# Designing a minibinder against a methylguanine methyltransferase domain

The target is the DNA binding domain of 6-O-methylguanine DNA methyltransferase from Gammaproteobacteria.

Target sequence: MVAVELKQMIWQIVALIPEGKVATYGQVAKLCGYPGYARYVGQTLKQLPKDTLLPWHRVINAKGKIAFPVNTQAFQSQAMRLHDEGVKVIAGSISLKQYAWDGIVSEP

Starting binder: QYMRALERAARLVNKYARRGDKRQVRAIRELVLAAPEEGAEDEIERLLREVDPEDREELREIVEVQREFWRRRAAERAQ

Predicted complex (target, then binder):
């Protein structure tokens, strides 16, 4: 399906991130078959309805940081949601070594 | 509808992840990823047997919502 909706594919991948784990925008894009589309993943997740139960808060940037500016409500909401799931957030940073989702890619 | 079905799948992923049940988390992942593919009916049935019996009907419903969406998209493009 060449005209497959990338947005729906992003939603599918994000829905599969388990509580207590995180993935990067680039990892989500790669799993959708579109490596290099990390920015589009971020834009797609920003467009989710405010009442969504999809775990957009589990997606962070490649440096292990929340992508929103620290002085925004979006930053505080994401940090709080991650804290509620047992993911330690220190100054906007999350340890990818400790919290990265391992069930996405079976890399040799 | 489509997004709401994925929210239900996310709940089940969290359920099995909290138990440390990596096999079933993988099975749910494979089900969600197989749902858009035509001809995946046998694969879907096989994967459903890998999850807890109590959750199979809910996962079947989730997958069917996904498959109906992709069928409608295919029909729209054919018009």

None of these binders was made or tested; all structures and binding effects are computed predictions.

## 1. What does R29L do in binder helix 2?

Prediction: The modelled interaction gets much weaker. The binder's R29 packs against target L16 and hydrogen-bonds to the backbone of target G103. With leucine, no reliable binding pose emerges. Its side chain cannot form hydrogen bonds, so this position may need some polarity. The starting design remains the current lead.

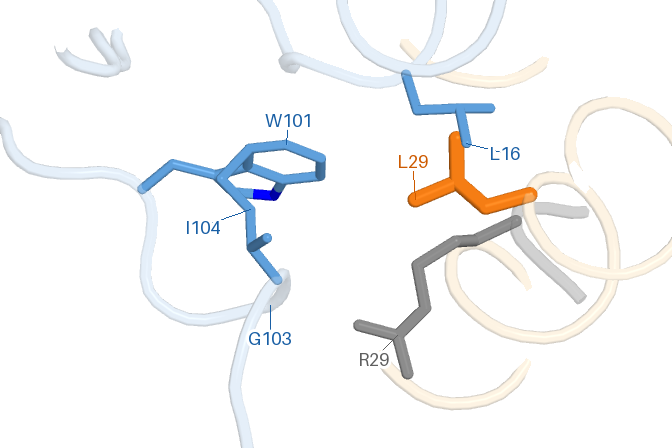
R29L laid onto the earlier pose near target L16, G103 and I104, with the old side chain gray, the new one orange and target residues blue. In every panel, a dashed line is a polar contact in that particular model; the description keeps to bonds found in a majority of the models.

## 2. How does P36L, in a binder loop, fare?

Prediction: A large predicted loss, and the variant is dropped. The binder's P36 only grazes target Q12, yet its replacement leaves the complex without a dependable pose. So little contact does not explain the result; proline's rigid ring may help shape the loop.

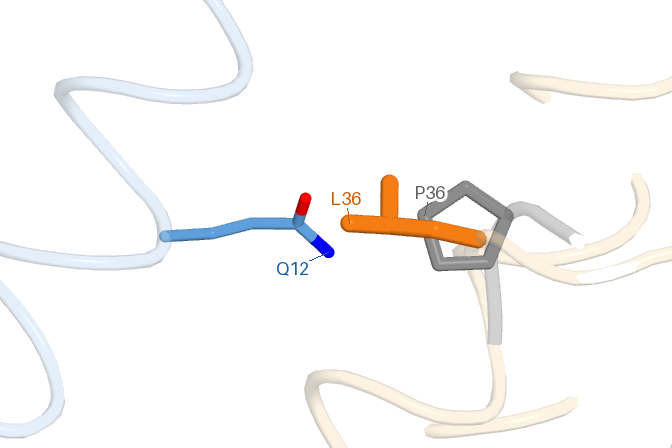
P36L beside target Q12.

## 3. What follows from R4Y + V13A in binder helix 1?

Prediction: The modelled interaction weakens sharply, so neither substitution stays. In the current lead, R4 forms a salt bridge with target D51, and V13 rests against target L16 and P18. Tyrosine removes the charge and alanine shrinks the nonpolar surface. The variant's placement is uncertain, and either change could be responsible.

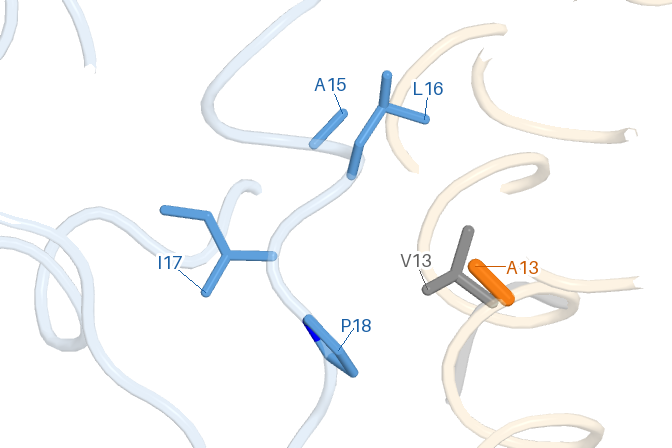
V13A laid onto the earlier pose near target A15, L16 and P18.

## 4. What happens with E7V + R73Y, in binder helices 1 and 4?

Prediction: The pair brings a large predicted loss and is discarded. The binder's E7 hydrogen-bonds to target T52 and the L53 backbone while lying against L53 and L54. The binder's R73 forms a salt bridge with target E5. Valine cannot make those hydrogen bonds, and tyrosine lacks the positive charge. Either might explain why no credible pose is found.

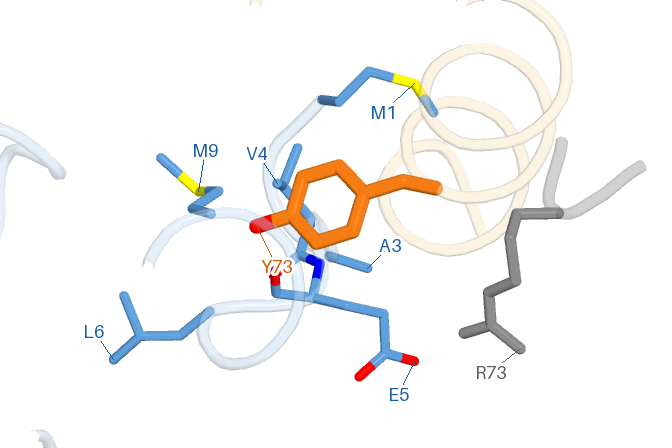
R73Y laid onto the earlier pose near target M1, E5 and M9.

## 5. How does binder helix 2 respond to I28K + L33V?

Prediction: The modelled interaction becomes far weaker, and the current lead stands. The binder's I28 has no consistent target contact, whereas its L33 sits against target L16. The variant has no trustworthy pose. Valine may be too short to reach L16, or lysine may disturb the binder's own packing.

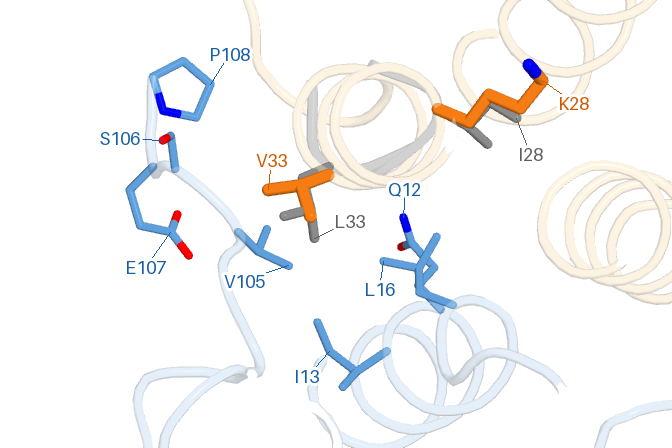
L33V + I28K near target Q12, I13 and L16.

## 6. What is the effect of A10L + N14M in binder helix 1?

Prediction: A predicted loss, so both are left behind. Leucine keeps alanine's contact with target A15 and also reaches target L54. Methionine, however, makes no lasting contact, where asparagine touches target E19 and hydrogen-bonds to its backbone and to target R58.

The binder shifts: its R4 loses target D51, its E7 loses target L54, and its V13 loses target P18. Both crowding at position 10 and lost polarity at position 14 are plausible causes.

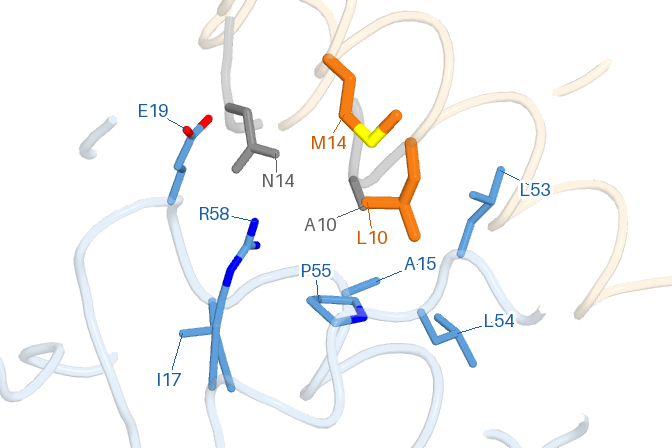
A10L + N14M near target A15, E19, L54 and R58.

## 7. What does R77E do in binder helix 4?

Prediction: The modelled interaction gets weaker, and R77 is kept. Arginine lies against target M1, while glutamate puts a negative charge near target E5. Repulsion probably outweighs a new hydrogen bond from binder R29 to the target's I104 backbone.

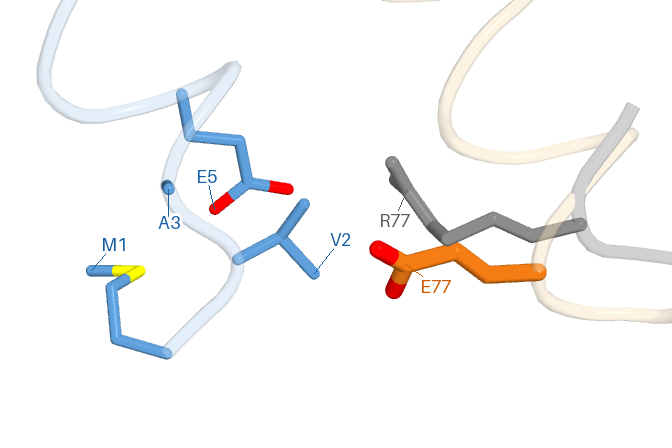
R77E near target M1 and E5.

## 8. How does R29T, in binder helix 2, fare?

Prediction: A large predicted gain makes this variant the current lead. Threonine gives up arginine's hydrogen bond to the target's G103 backbone, but stays against target L16 and adds I104. Binder L33 now reaches I104 too. A compact, partly polar residue may let the helix settle onto this nonpolar patch.

The salt bridge between binder R4 and target D51 disappears, so it seems dispensable.

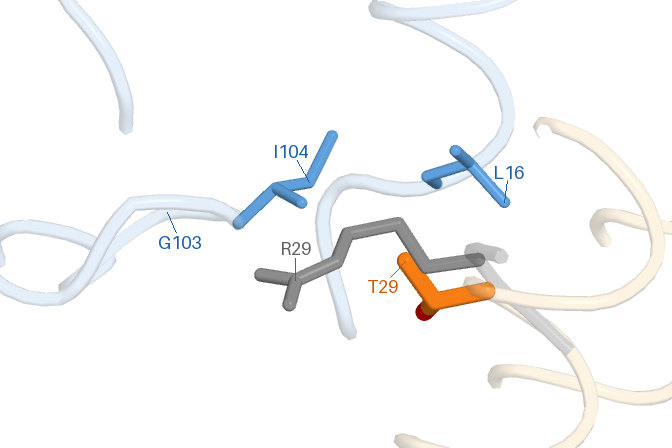
R29T near target L16, G103 and I104.

## 9. What follows from T29F + F69Y, in binder helices 2 and 4?

Prediction: The modelled interaction is much weaker, and neither substitution is adopted. In the current lead, T29 fits against target L16 and I104, and F69 against target Q8. The variant cannot be placed reliably. Like leucine before it, phenylalanine may be too bulky and nonpolar for position 29, though the hydroxyl added at position 69 could also matter.

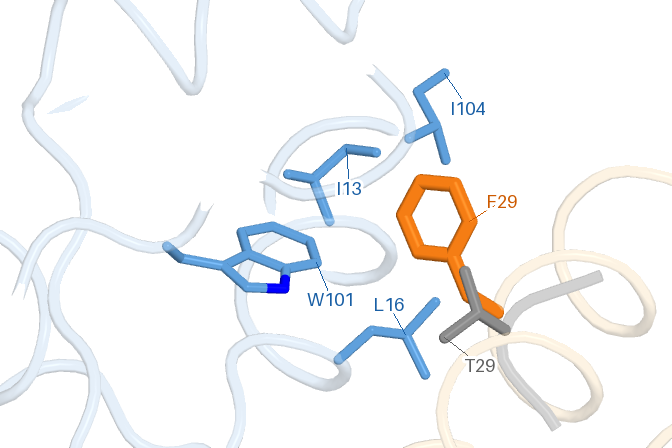
T29F near target L16, W101 and I104.

## 10. What happens with E7N + P36I, in binder helix 1 and a loop?

Prediction: A large predicted loss leaves the current lead unchanged. No convincing pose emerges. Asparagine is shorter than glutamate and uncharged, so it may miss the hydrogen bonds to target T52 and L53. But the proline beside target Q12 is also gone, and replacing it with leucine was damaging by itself.

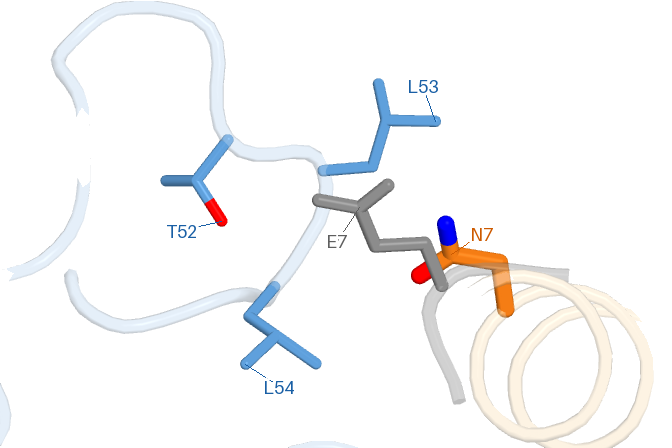
E7N near target T52, L53 and L54.

## 11. What is the effect of E7M + I28V, in binder helices 1 and 2?

Prediction: The modelled interaction weakens greatly, and the pair is set aside. Methionine preserves the packing on target L53 and L54 but loses the hydrogen bonds to T52 and the L53 backbone. Valine gives up isoleucine's marginal touch on target L16.

Binder L6 gains target A15, but binder Y2 loses target W11, binder M3 loses target L54, and binder N14 no longer bonds to target R58. Packing alone seems insufficient at position 7, although I28V may contribute.

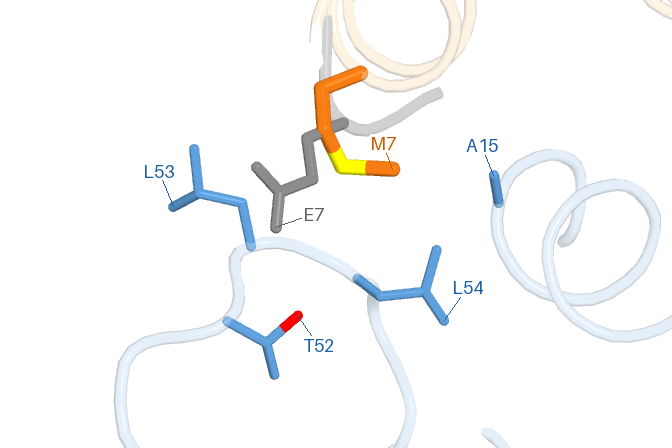
E7M near target T52, L53 and L54.

## 12. How does binder helix 2 respond to L33D?

Prediction: A large predicted loss, so L33 stays. Leucine covers target L16 and I104; aspartate merely brushes target Q12, and binder V13 also leaves L16. New contacts from binder L6 to target A15 and from the binder's V32 backbone to Q12 do not compensate. A short, charged side chain apparently suits this hydrophobic patch poorly.

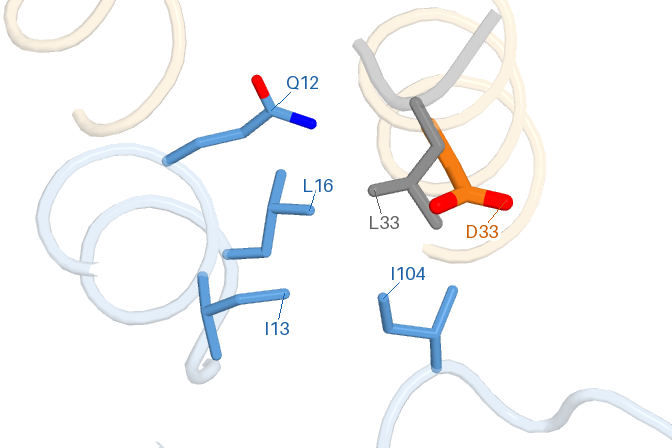
L33D near target Q12, L16 and I104.

## 13. What does F69D do in binder helix 4?

Prediction: The modelled interaction gets far weaker, and F69 is retained. Aspartate trades the ring's packing on target Q8 for a hydrogen bond to it. Binder R73 also meets Q8, and the binder's V32 backbone bonds to target Q12, but binder Y2 and Q66 lose their hydrogen bonds to Q12. The ring may support this polar network better than a direct bond does.

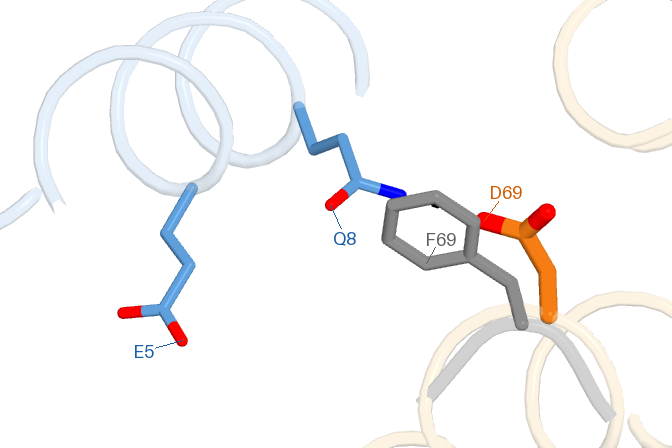
F69D near target E5 and Q8.

## 14. How does R18H + L33M, in binder helices 1 and 2, fare?

Prediction: A predicted loss, and neither is carried forward. Histidine still touches target E19, but a hydrogen bond replaces arginine's salt bridge. Methionine keeps target L16 and I104 and extends to Q12 and I13. The lost charge pairing or methionine's flexibility could be the cost; broader contact does not guarantee improvement.

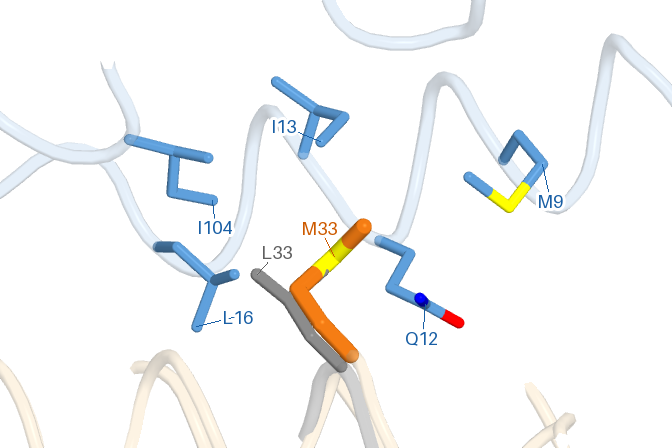
L33M near target Q12, I13, L16 and I104.

## 15. What follows from N14D + T29Q, in binder helices 1 and 2?

Prediction: The modelled interaction gets stronger, and this variant becomes the current lead. Aspartate turns the hydrogen bond with target R58 into a salt bridge. It keeps the packing and backbone bond to target E19, despite approaching that residue's like charge.

Glutamine loses threonine's contact with target I104, but stays against target L16 and hydrogen-bonds to its backbone. Binder V13 slips off L16. Either new polar interaction could account for the predicted gain.

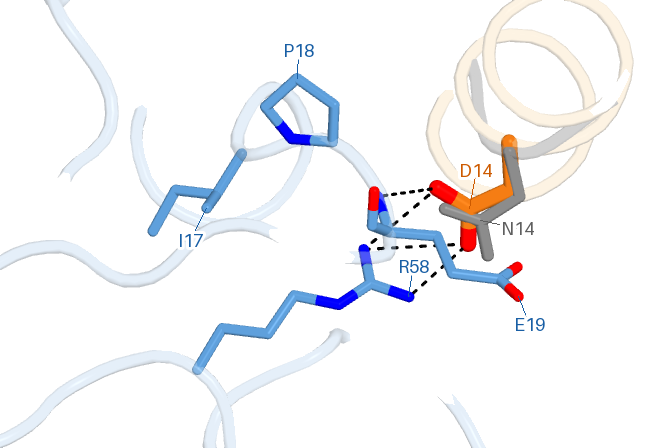
N14D near target E19 and R58.

## 16. What happens with V32I in binder helix 2?

Prediction: The modelled interaction is essentially unchanged, so the current lead keeps V32. Both side chains rest on target Q12 and L16, and in the variant binder Q29 also reaches target I104. The extra carbon seems tolerated without being useful.

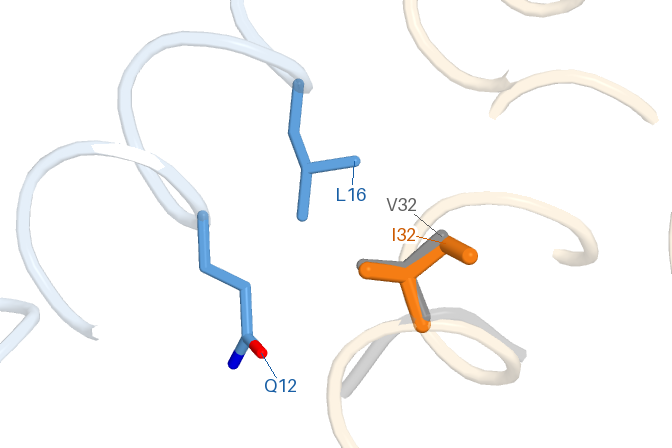
V32I beside target Q12 and L16.

## 17. What is the effect of A10I + L33H, in binder helices 1 and 2?

Prediction: A large predicted loss rules out the pair. Isoleucine reaches beyond target A15 to L54 and P55, while histidine keeps target I104 but loses L16.

Binder Y2 and R26 gain hydrogen bonds to the backbones of target Q8 and G103, respectively, and binder V25 meets target P18. However, binder M3 leaves target L48 and P49, and binder E7 loses its bond to target T52. Bulk at position 10 may displace helix 1, or histidine may be too polar for its patch.

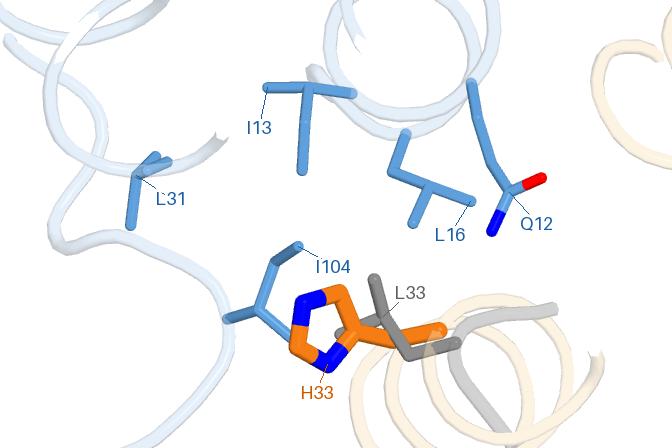
L33H near target Q12, L16 and I104.

## 18. How does binder helix 1 respond to Y2W + M3Q?

Prediction: The modelled interaction weakens substantially, and both substitutions are dropped. Tryptophan still lies against target Q8 and W11 but loses tyrosine's hydrogen bond to target Q12, as does binder Q66. Of methionine's contacts with target W11, L48, P49 and L54, glutamine retains only W11. Binder L6 gains target A15. A polar residue in that nonpolar pocket is a likely cost, though not an isolated one.

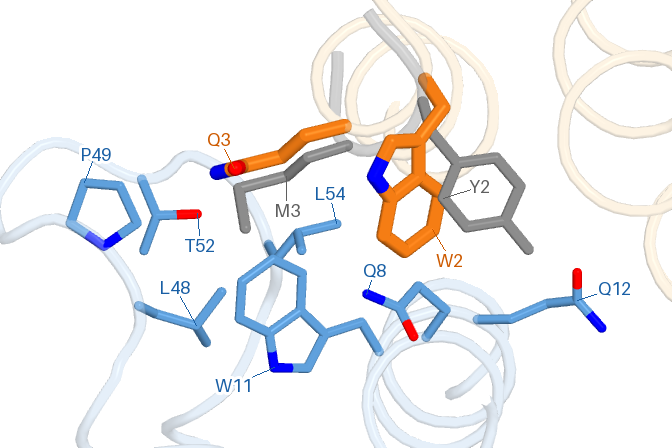
Y2W + M3Q near target Q8, W11, Q12, L48, P49 and L54.

## 19. What does Y2T + L6V do in binder helix 1?

Prediction: The modelled interaction stays about level, and the current lead is kept. Threonine loses target W11 and the bond to Q12, but packs against and hydrogen-bonds to target Q8. Valine preserves leucine's contacts with W11 and Q12.

Binder V13, Q29 and Q66 gain packing on target L16, I104 and Q12, respectively. Binder M3 loses target L48 and P49, and binder E7 loses target L54. These exchanges may roughly cancel.

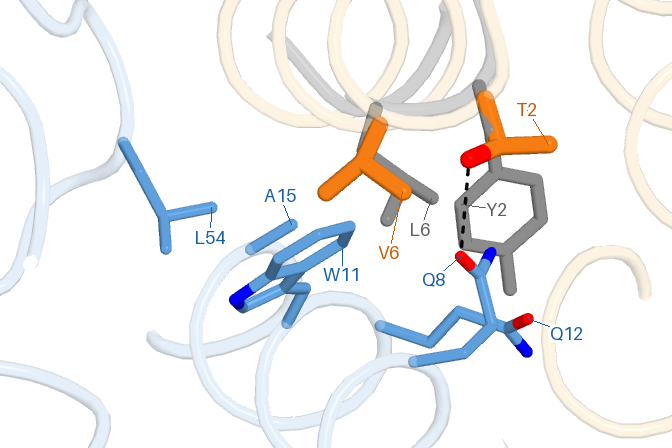
Y2T + L6V near target Q8, W11 and Q12.

## What this target wants from a binder

The best design is variant 15, carrying N14D + R29Q relative to the start. Its interface is modelled with confidence and represents a large predicted gain.

Final binder: QYMRALERAARLVDKYARRGDKRQVRAIQELVLAAPEEGAEDEIERLLREVDPEDREELREIVEVQREFWRRRAAERAQ

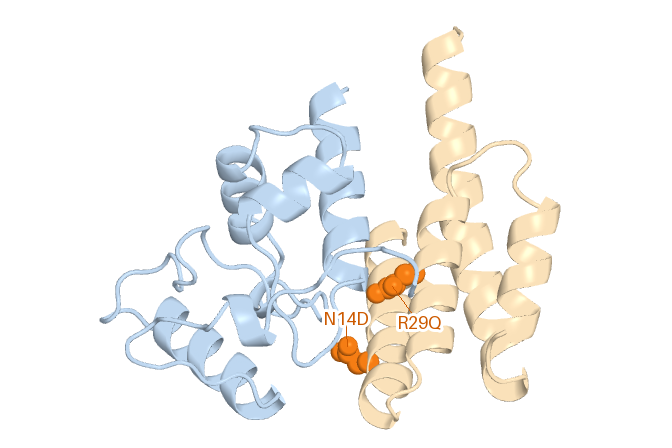
The final complex, with the target pale blue, the binder pale orange and the side chains changed from the start as orange spheres.

Along binder helix 1, the predictions favor nonpolar M3 and L6 against target W11, with small A10 facing target A15. Smaller residues at positions 2 and 6 are tolerated together. Polar anchors complete this face: E7 bonds to target T52 and L53, D14 pairs with target R58, and R18 with target E19. Much of this evidence comes from paired substitutions, so individual roles remain inferences.

In binder helix 2, the models favor an uncharged polar residue, threonine or glutamine, at position 29. Beside it, valine or isoleucine at 32 and leucine at 33 cover target L16, with L33 also reaching target I104. The nearby loop does best with P36.

In binder helix 4, the favored arrangement has F69 and W70 against target Q8, Q66 bonded to target Q12, and positive R73 and R77 paired with target E5.

The predictions argue against acidic residues at binder positions 33, 69 and 77, large nonpolar ones at 29, and replacing P36. Less certainly, they discourage enlarging A10, making position 3 polar, or giving up E7.